The target is a Tat pathway signal sequence domain protein, or possibly one domain of it.

Target sequence: MRKSRLALSGAAAAGAIAISGLAAAPMASASAAASVTGSYAYYNSSTNVLTSRDTRVDGVSSVAQLRYVSNGTTYIATLTNSQGSGEQAQAQSSGLRGSVYVRACLNNRSAGTGVYGCSGWVATAA

Starting minibinder, 73 residues: VDFPVEVNKKKEIFNTPFSQEFIKDGKKYTMTVHIKKKGGKLYVTARFSDEDYDEEVLKLFEKSLAKFKILVQ

A model of the two together, with the target as the first chain:
């Protein structure tokens, strides 16, 4: 009974102008991946899991960043994988909505570089 | 301040810093949570980019960090 209300709530907007916009809404964003040499970042839009994978044997940490908006504030979450080549780190989000953006970066922590060498942002959905 | 961390693996060593940043009133705020496990012991520390964060900024970090759970592989 209450789950039919969810469908009816969408249908309640059906009499409004926005119905054609809903059908033309952005294609369901697939999960997104980004990479640079030595770093792979992935956001799974079905599980909301952000992954950073180290893809090079060079002592440089892989970094994944997720850009999102919450309550009108833009945040960048940074997940750093300092576990060595072939390892990965993961973080799972909850309660994010709409478009989010993922990118891969590096961080040479022994050299004190901070986050650098980033890919472009790749759009996906929370 | 409690940060949600879920450790689901038998891995003896891991090191996976997690941070959040945002800009408010033209100033960038950053908080980093460092999570290490070595020899069966879990080490968790939090660091801020500025020691003078006000209560509003700290609440924003608390809310944003609560949206994430670190998964140890």
């Amino acid at each position: 009974m209450r789950k039919s209300r969810l469908a009816l709530s969408g249908a309640a907007a059906a009499g409004a102008i926005a119905i054609s916009g809903l059908a033309a809404a952005p294609m369901a964003s697939a999960s997104a991946a980004a990479s640079v040499t030595g770093s792979y970042a992935y956001y799974n839009s079905s599980t909301n899991v952000l992954t950073s994978r180290d893809t090079r044997v060079d002592g440089v940490s892989s970094v994944a960043q997720l850009r999102y908006v919450s309550n009108g504030t833009t945040y960048i979450a940074t997940l750093t994988n300092s576990q060595g080549s072939g390892e990965q780190a993961q973080a799972q989000s909850s309660g994010l909505r709409g478009s989010v953006y993922v990118r891969a970066c590096l961080n040479n922590r022994s050299a004190g570089t901070g986050v650098y060498g980033c890919s472009g942002w790749v759009a996906t959905a929370a | 301040v409690d940060f949600p961390v879920e450790v689901n693996k038998k891995k003896e060593i891991f090191n996976t810093p997690f941070s959040q940043e945002f800009i408010k009133d033209g100033k960038k705020y950053t908080m980093t949570v460092h999570i290490k496990k070595k020899g069966g012991k879990l080490y968790v520390t939090a660091r801020f980019s500025d020691e003078d964060y006000d209560e509003e900024v700290l609440k924003l970090f608390e809310k944003s960090l609560a949206k994430f759970k670190i998964l140890v592989q």

The site consists mostly of β-strands. One binder strand pairs with the target backbone from Ile76 to Ser82, and a second stretch pairs with target Gln90 to Ser94. Target Tyr68 and Tyr75 offer aromatic surface at one end, while target Glu87 and Arg109 offer charge at the other. All structures and outcomes here are computed, with nothing measured in a laboratory. Residues belong to the binder unless marked as the target's.

## Trial 1

The starting design, the first incumbent, receives methionine in place of Pro17, aspartate in place of Ser19 and isoleucine in place of Phe22. Pro17 and Ser19 pair with target Thr80 and Thr78, and Phe22 rests against target Thr73 and Tyr75.

The variant scores below the incumbent. Met17 reaches target Arg109 and Asp19 leans on target Thr78, but Ile22 loses target Thr73. A smaller, branched side chain may cover this patch less well than a ring.

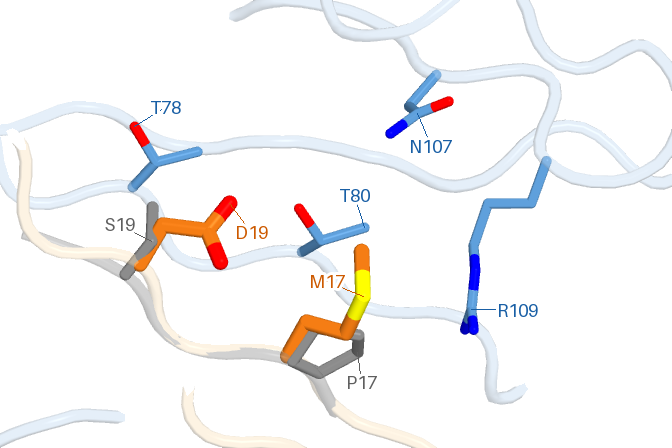
Methionine in place of Pro17 and aspartate in place of Ser19 near target Thr78, Thr80 and Arg109, with old side chains gray, new ones orange and target residues blue. Each close-up shows one of several predicted models, with close polar atoms joined by dashes; the description keeps to bonds found in a majority of the models.

## Trial 2

Aspartate goes in place of Asn15 and glutamine in place of Pro17. The old residues pair with and lie against target Ser82 and Thr80, respectively.

This design scores above the incumbent, and both substitutions carry forward. Asp15 adds a salt bridge to target Arg109 and a backbone hydrogen bond to target Gln83, while Gln17 keeps only the backbone pairing. The charge match may help, as may removing proline, which fits poorly in most strands.

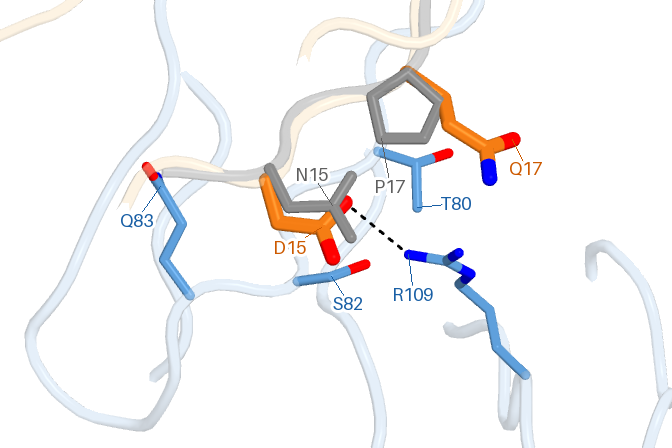
Aspartate in place of Asn15 and glutamine in place of Pro17, with target Thr80, Ser82, Gln83 and Arg109.

## Trial 3

The substitutions are aspartate in place of Glu21, which pairs with and touches target Ile76, and tyrosine in place of Phe22, which spans target Thr73 and Tyr75.

Together they score far below the incumbent. Asp21 retains only its backbone bond, and Tyr22 loses target Tyr75. Shortening one side chain and adding a hydroxyl to the other probably loosens the packing here.

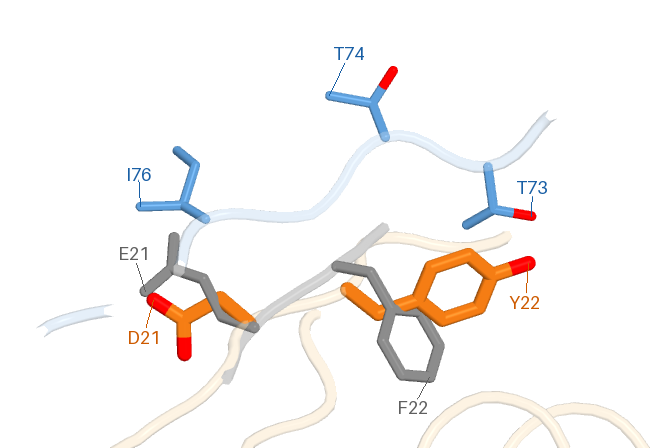
Tyrosine in place of Phe22 and aspartate in place of Glu21, with target Thr73, Thr74 and Ile76.

## Trial 4

This trial puts threonine in place of Phe22, phenylalanine in place of Ile70 and histidine in place of Leu71. Phe22 covers target Thr73 and Tyr75, Ile70 grazes target Ala91, and Leu71 sits against target Val49, Gln90 and Gln92.

The result scores far below the incumbent. Thr22 keeps both neighbours and Phe70 meets target Ala91, but His71 holds only its backbone bond. The binder shifts, breaking Lys11's salt bridge to target Glu87. Lost leucine packing is one plausible cause.

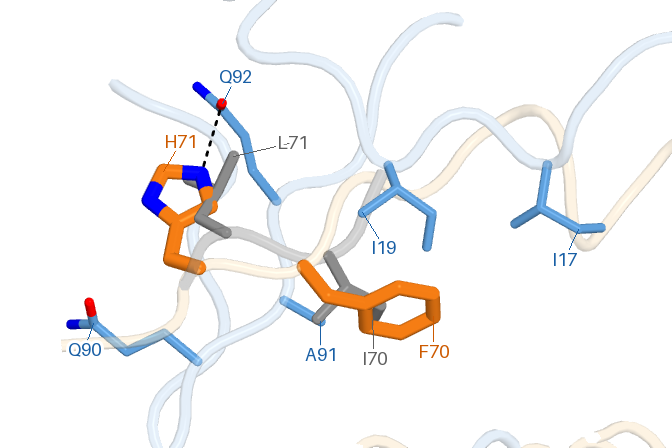
Histidine in place of Leu71 and phenylalanine in place of Ile70, with target Gln90, Ala91 and Gln92.

## Trial 5

Asparagine goes in place of His34, which skims target Arg109, and leucine in place of Lys67, which pairs with target Ser94 and touches target Leu96.

The design scores about level with the incumbent, which stays. Asn34 remains peripheral, and Leu67 keeps both contacts while adding target Tyr68. The lysine's charge therefore seems dispensable.

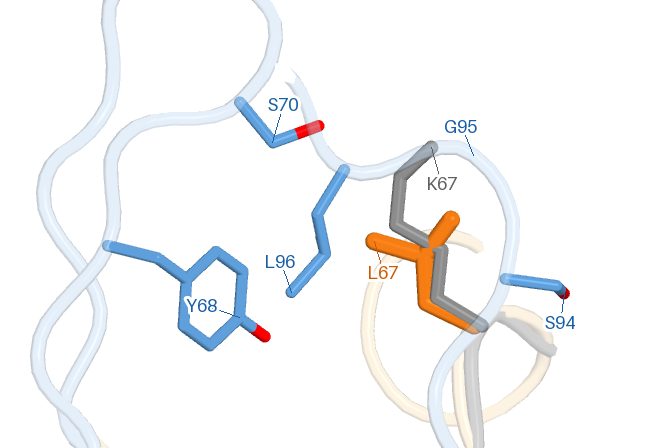
Leucine in place of Lys67, with target Tyr68, Ser94 and Leu96.

## Trial 6

Here arginine stands in place of both Lys11 and Lys67, and lysine in place of Ile70. Lys11 bridges to target Glu87, Lys67 meets target Ser94 and Leu96, and Ile70 lightly brushes target Leu79, Gln90 and Ala91.

This combination scores far below the incumbent. Arg11 keeps the salt bridge, but Arg67 and Lys70 find no stable partner, the binder moves, and Phe68 loses target Leu66 and Tyr68. A charge at position 70 may be poorly tolerated beside largely nonpolar surface.

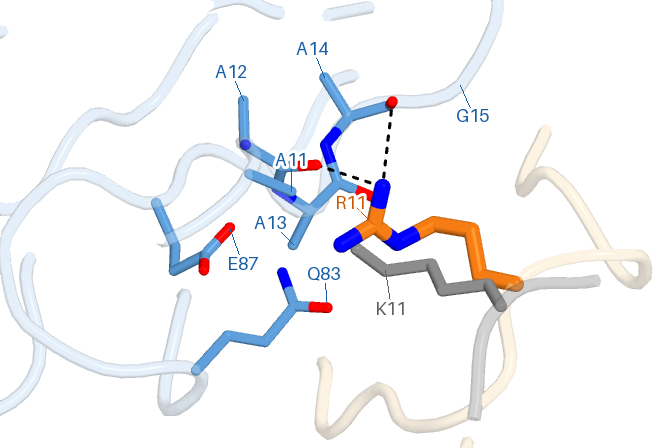
Arginine in place of Lys11, with target Gln83 and Glu87.

## Trial 7

The binder takes glycine in place of Asp15, proline in place of Glu21 and isoleucine in place of Phe68. Asp15 engages target Ser82, Gln83 and Arg109, Glu21 pairs with target Ile76, and Phe68 nestles among target Leu66, Tyr68, Ala77 and Ser93.

It scores far below the incumbent, and its placement is too uncertain to read contacts. Each change could hurt: glycine loosens a strand, proline lacks the amide hydrogen used in pairing, and isoleucine fills less space than phenylalanine.

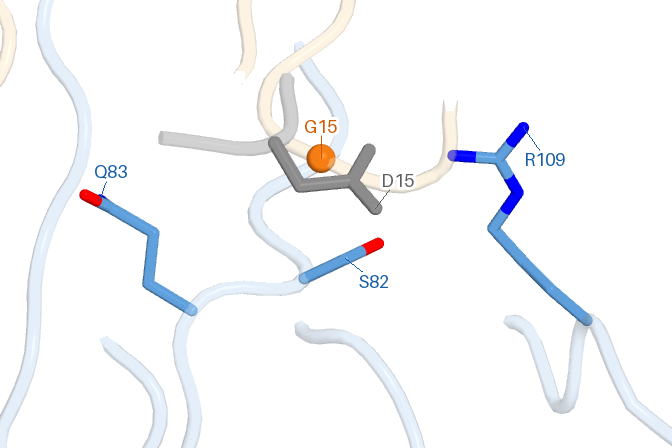
Glycine in place of Asp15, with target Ser82, Gln83 and Arg109.

## Trial 8

Threonine goes in place of Asp15, arginine in place of Phe18 and isoleucine in place of Ser19. Asp15 bridges to target Arg109, Phe18 covers target Ala77, Leu79 and Ala91, and Ser19 pairs with target Thr78.

The variant scores far below the incumbent. Ile19 stays paired as the binder shifts, but Thr15 loses the bonds aspartate made, and Arg18 leaves the hydrophobic patch. That patch probably has little to offer a charged group.

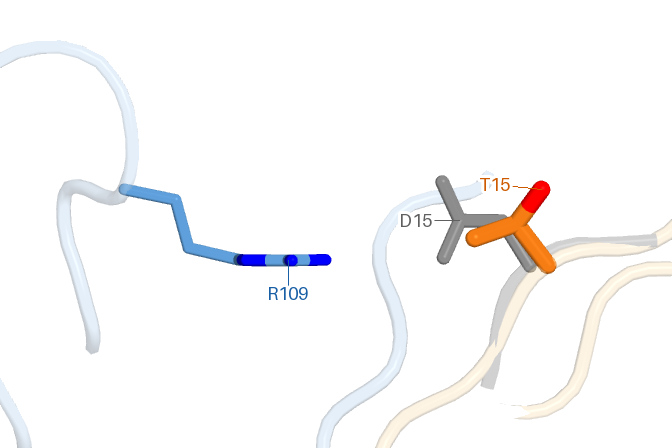
Threonine in place of Asp15, with target Arg109.

## Trial 9

This trial has serine in place of Asp15, the partner of target Ser82, Gln83 and Arg109, and tryptophan in place of Gln20, which hydrogen-bonds to target Tyr68 and touches target Ala77.

The pair scores below the incumbent. Ser15 makes only faint contact, and Trp20 keeps target Ala77 but loses target Tyr68. Phe68 also loses target Ala77, suggesting crowding on top of the missing polar bonds.

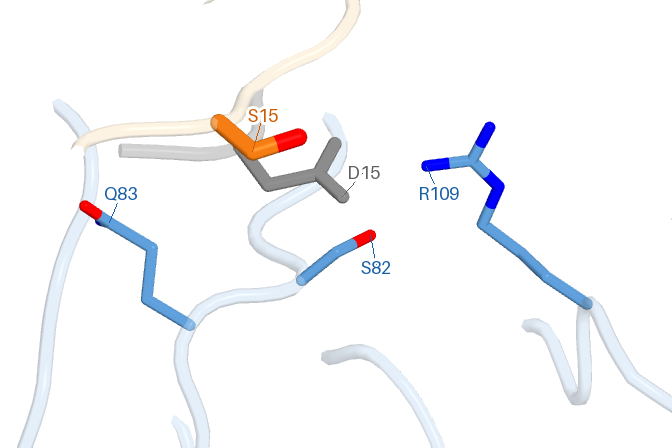
Serine in place of Asp15, with target Ser82, Gln83 and Arg109.

## Trial 10

Asparagine returns in place of Asp15, which bridges to target Arg109, alongside leucine in place of Lys67, which contacts target Ser94 and Leu96.

The two designs score about the same, so the incumbent stays. Asn15 keeps the backbone bonds and hydrogen-bonds to target Arg109, while Leu67 adds target Tyr68. A neutral partner for the arginine apparently suffices, hinting that Gln17 mattered in trial 2.

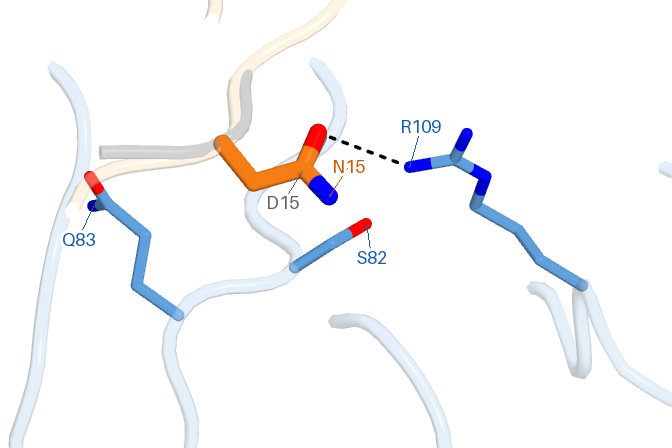
Asparagine in place of Asp15, with target Ser82, Gln83 and Arg109.

## Trial 11

Methionine goes in place of both Ser19 and Phe22, and histidine in place of Gln73. Ser19 pairs with target Thr78, Phe22 spans target Thr73 and Tyr75, and Gln73 grazes target Gln90.

The design scores below the incumbent. Met19 adds packing against target Thr78, Met22 keeps both neighbours and His73 stays marginal, while Phe18 loses target Leu79. These contacts do not clearly explain the drop.

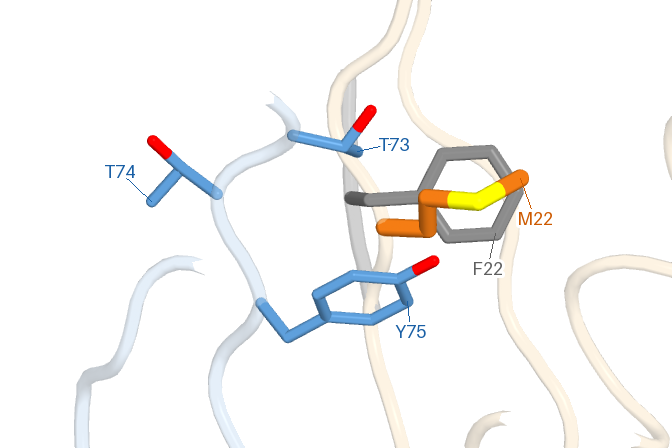
Methionine in place of Phe22, with target Thr73, Thr74 and Tyr75.

## Trial 12

The substitutions are tyrosine in place of Glu21, tryptophan in place of Leu60 and histidine in place of Gln73. Glu21 lies against target Ile76, while Leu60 and Gln73 only skim target Tyr75 and Gln90, respectively.

This set scores below the incumbent. Tyr21 preserves the glutamate's contacts, and neither of the other rings gains a firm hold. No lost contact accounts for the result.

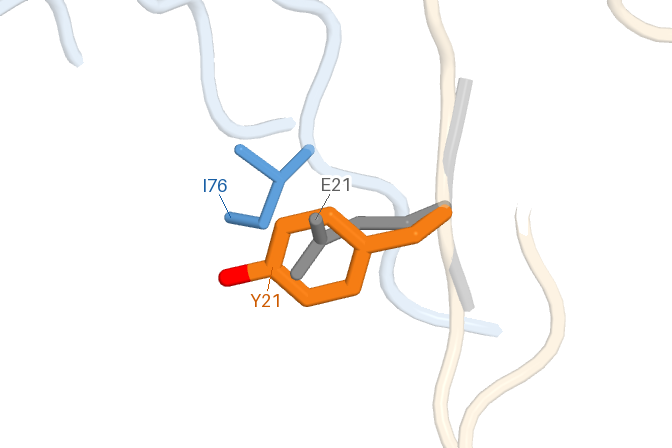
Tyrosine in place of Glu21, with target Ile76.

## Trial 13

Histidine goes in place of both Lys11 and Ser19, and phenylalanine in place of Glu21. Lys11 bridges to target Glu87, and the other two pair with target Thr78 and Ile76.

The variant scores far below the incumbent. His19 and Phe21 stay paired and pack against their partners, but His11 loses the salt bridge and Asp15 its bond to target Gln83. Histidine, shorter and mostly neutral, is probably a poor stand-in for lysine.

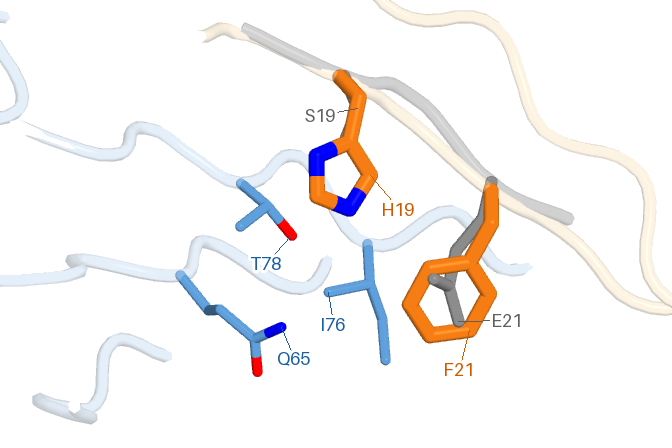
Phenylalanine in place of Glu21 and histidine in place of Ser19, with target Gln65, Ile76 and Thr78.

## Trial 14

Asparagine in place of Asp15 and leucine in place of Lys67 recur, now with leucine in place of Phe22. Asp15 meets target Arg109, Lys67 target Leu96, and Phe22 target Thr73 and Tyr75.

The three score below the incumbent. Asn15 and Leu67 keep those partners, but Leu22 loses target Thr73. Only position 22 differs from trial 10, so that leucine is the likely culprit, perhaps because it lacks the ring's broad, flat face.

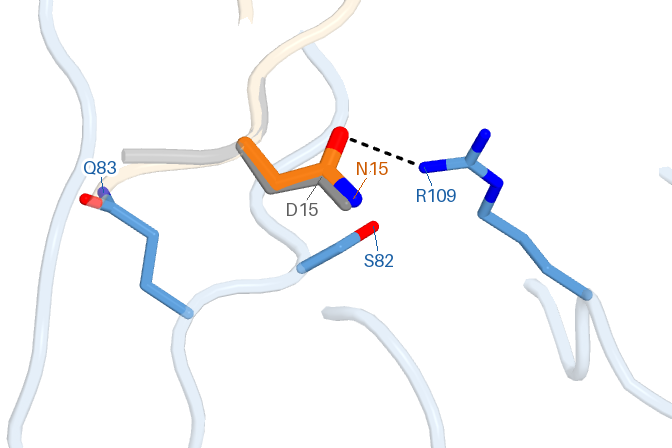
Asparagine in place of Asp15, beside target Ser82, Gln83 and Arg109.

## Trial 15

This trial puts isoleucine in place of Glu21, methionine in place of Lys63 and valine in place of Lys67. Glu21 touches target Ile76, Lys63 has no consistent partner, and Lys67 meets target Ser94 and Leu96.

It scores below the incumbent. Met63 reaches target Asn71 and Val67 adds target Tyr68, but Ile21 keeps only its backbone bond and Phe18 loses target Leu79. Losses along the strand may outweigh the new helix contacts.

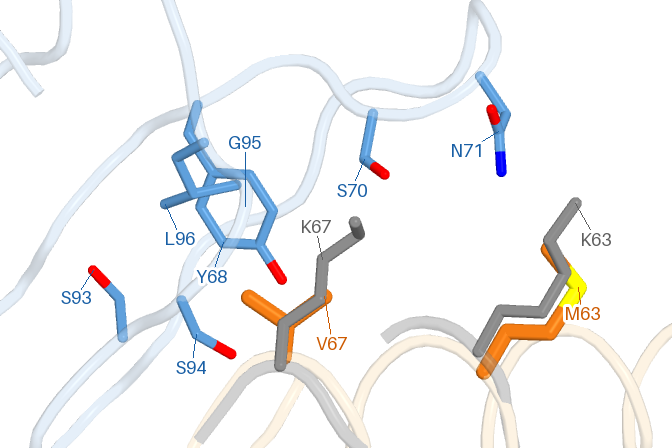
Valine in place of Lys67 and methionine in place of Lys63, with target Tyr68, Asn71 and Leu96.

## Trial 16

Valine goes in place of Thr16, threonine in place of Ser19 and glutamate in place of Ser64. The old residues contact target Ala89, Thr78 and Tyr75, respectively.

The design scores above the incumbent, and all three substitutions are kept. Val16 adds target Gln83, Thr19 stays paired, and Glu64 reaches from the helix to hydrogen-bond with target Tyr68 and Ser70. Phe18 loses target Leu79 and Leu71 loses target Val49, so neither contact seems essential. The new bonds may help, as may the preference of valine and threonine for strands.

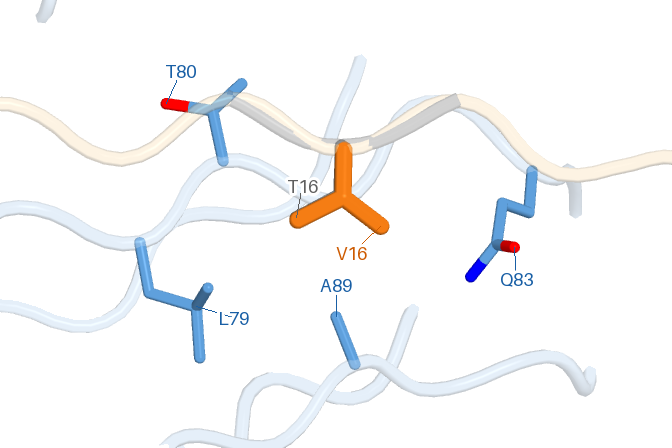
Valine in place of Thr16, with target Leu79, Thr80, Gln83 and Ala89.

## The resulting design

The best design combines Asp15, Val16, Gln17, Thr19 and Glu64. It scores far above the start, with a confidently predicted interface.

Final sequence: VDFPVEVNKKKEIFDVQFTQEFIKDGKKYTMTVHIKKKGGKLYVTARFSDEDYDEEVLKLFEKELAKFKILVQ

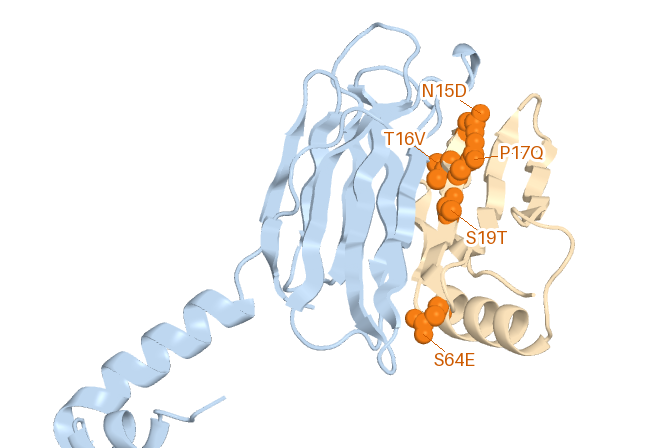
The whole final complex, target pale blue and binder pale orange, with side chains that differ from the start as orange spheres.

The predictions favor a binder that pairs with both target strands, through positions 15, 17, 19 and 21 on one side and 67, 69 and 71 on the other, without proline or glycine at those positions. They favor phenylalanine at 18 over target Ala77 and Ala91, at 22 against target Thr73 and Tyr75, and at 68 beside target Leu66 and Tyr68, supported by aliphatic side chains at 16, 70 and 71. The preferred polar partners are Lys11 for target Glu87, aspartate or asparagine at 15 for target Arg109, and Gln20 and Glu64 for target Tyr68. Position 67 accepts lysine or leucine.

The predictions disfavor designs that put positive charge at 18 or 70, add tryptophan at 20, or replace Glu21 or Phe22. Because the substitutions come in groups, most of these preferences are inferred, and the case for keeping Phe22 is the most direct.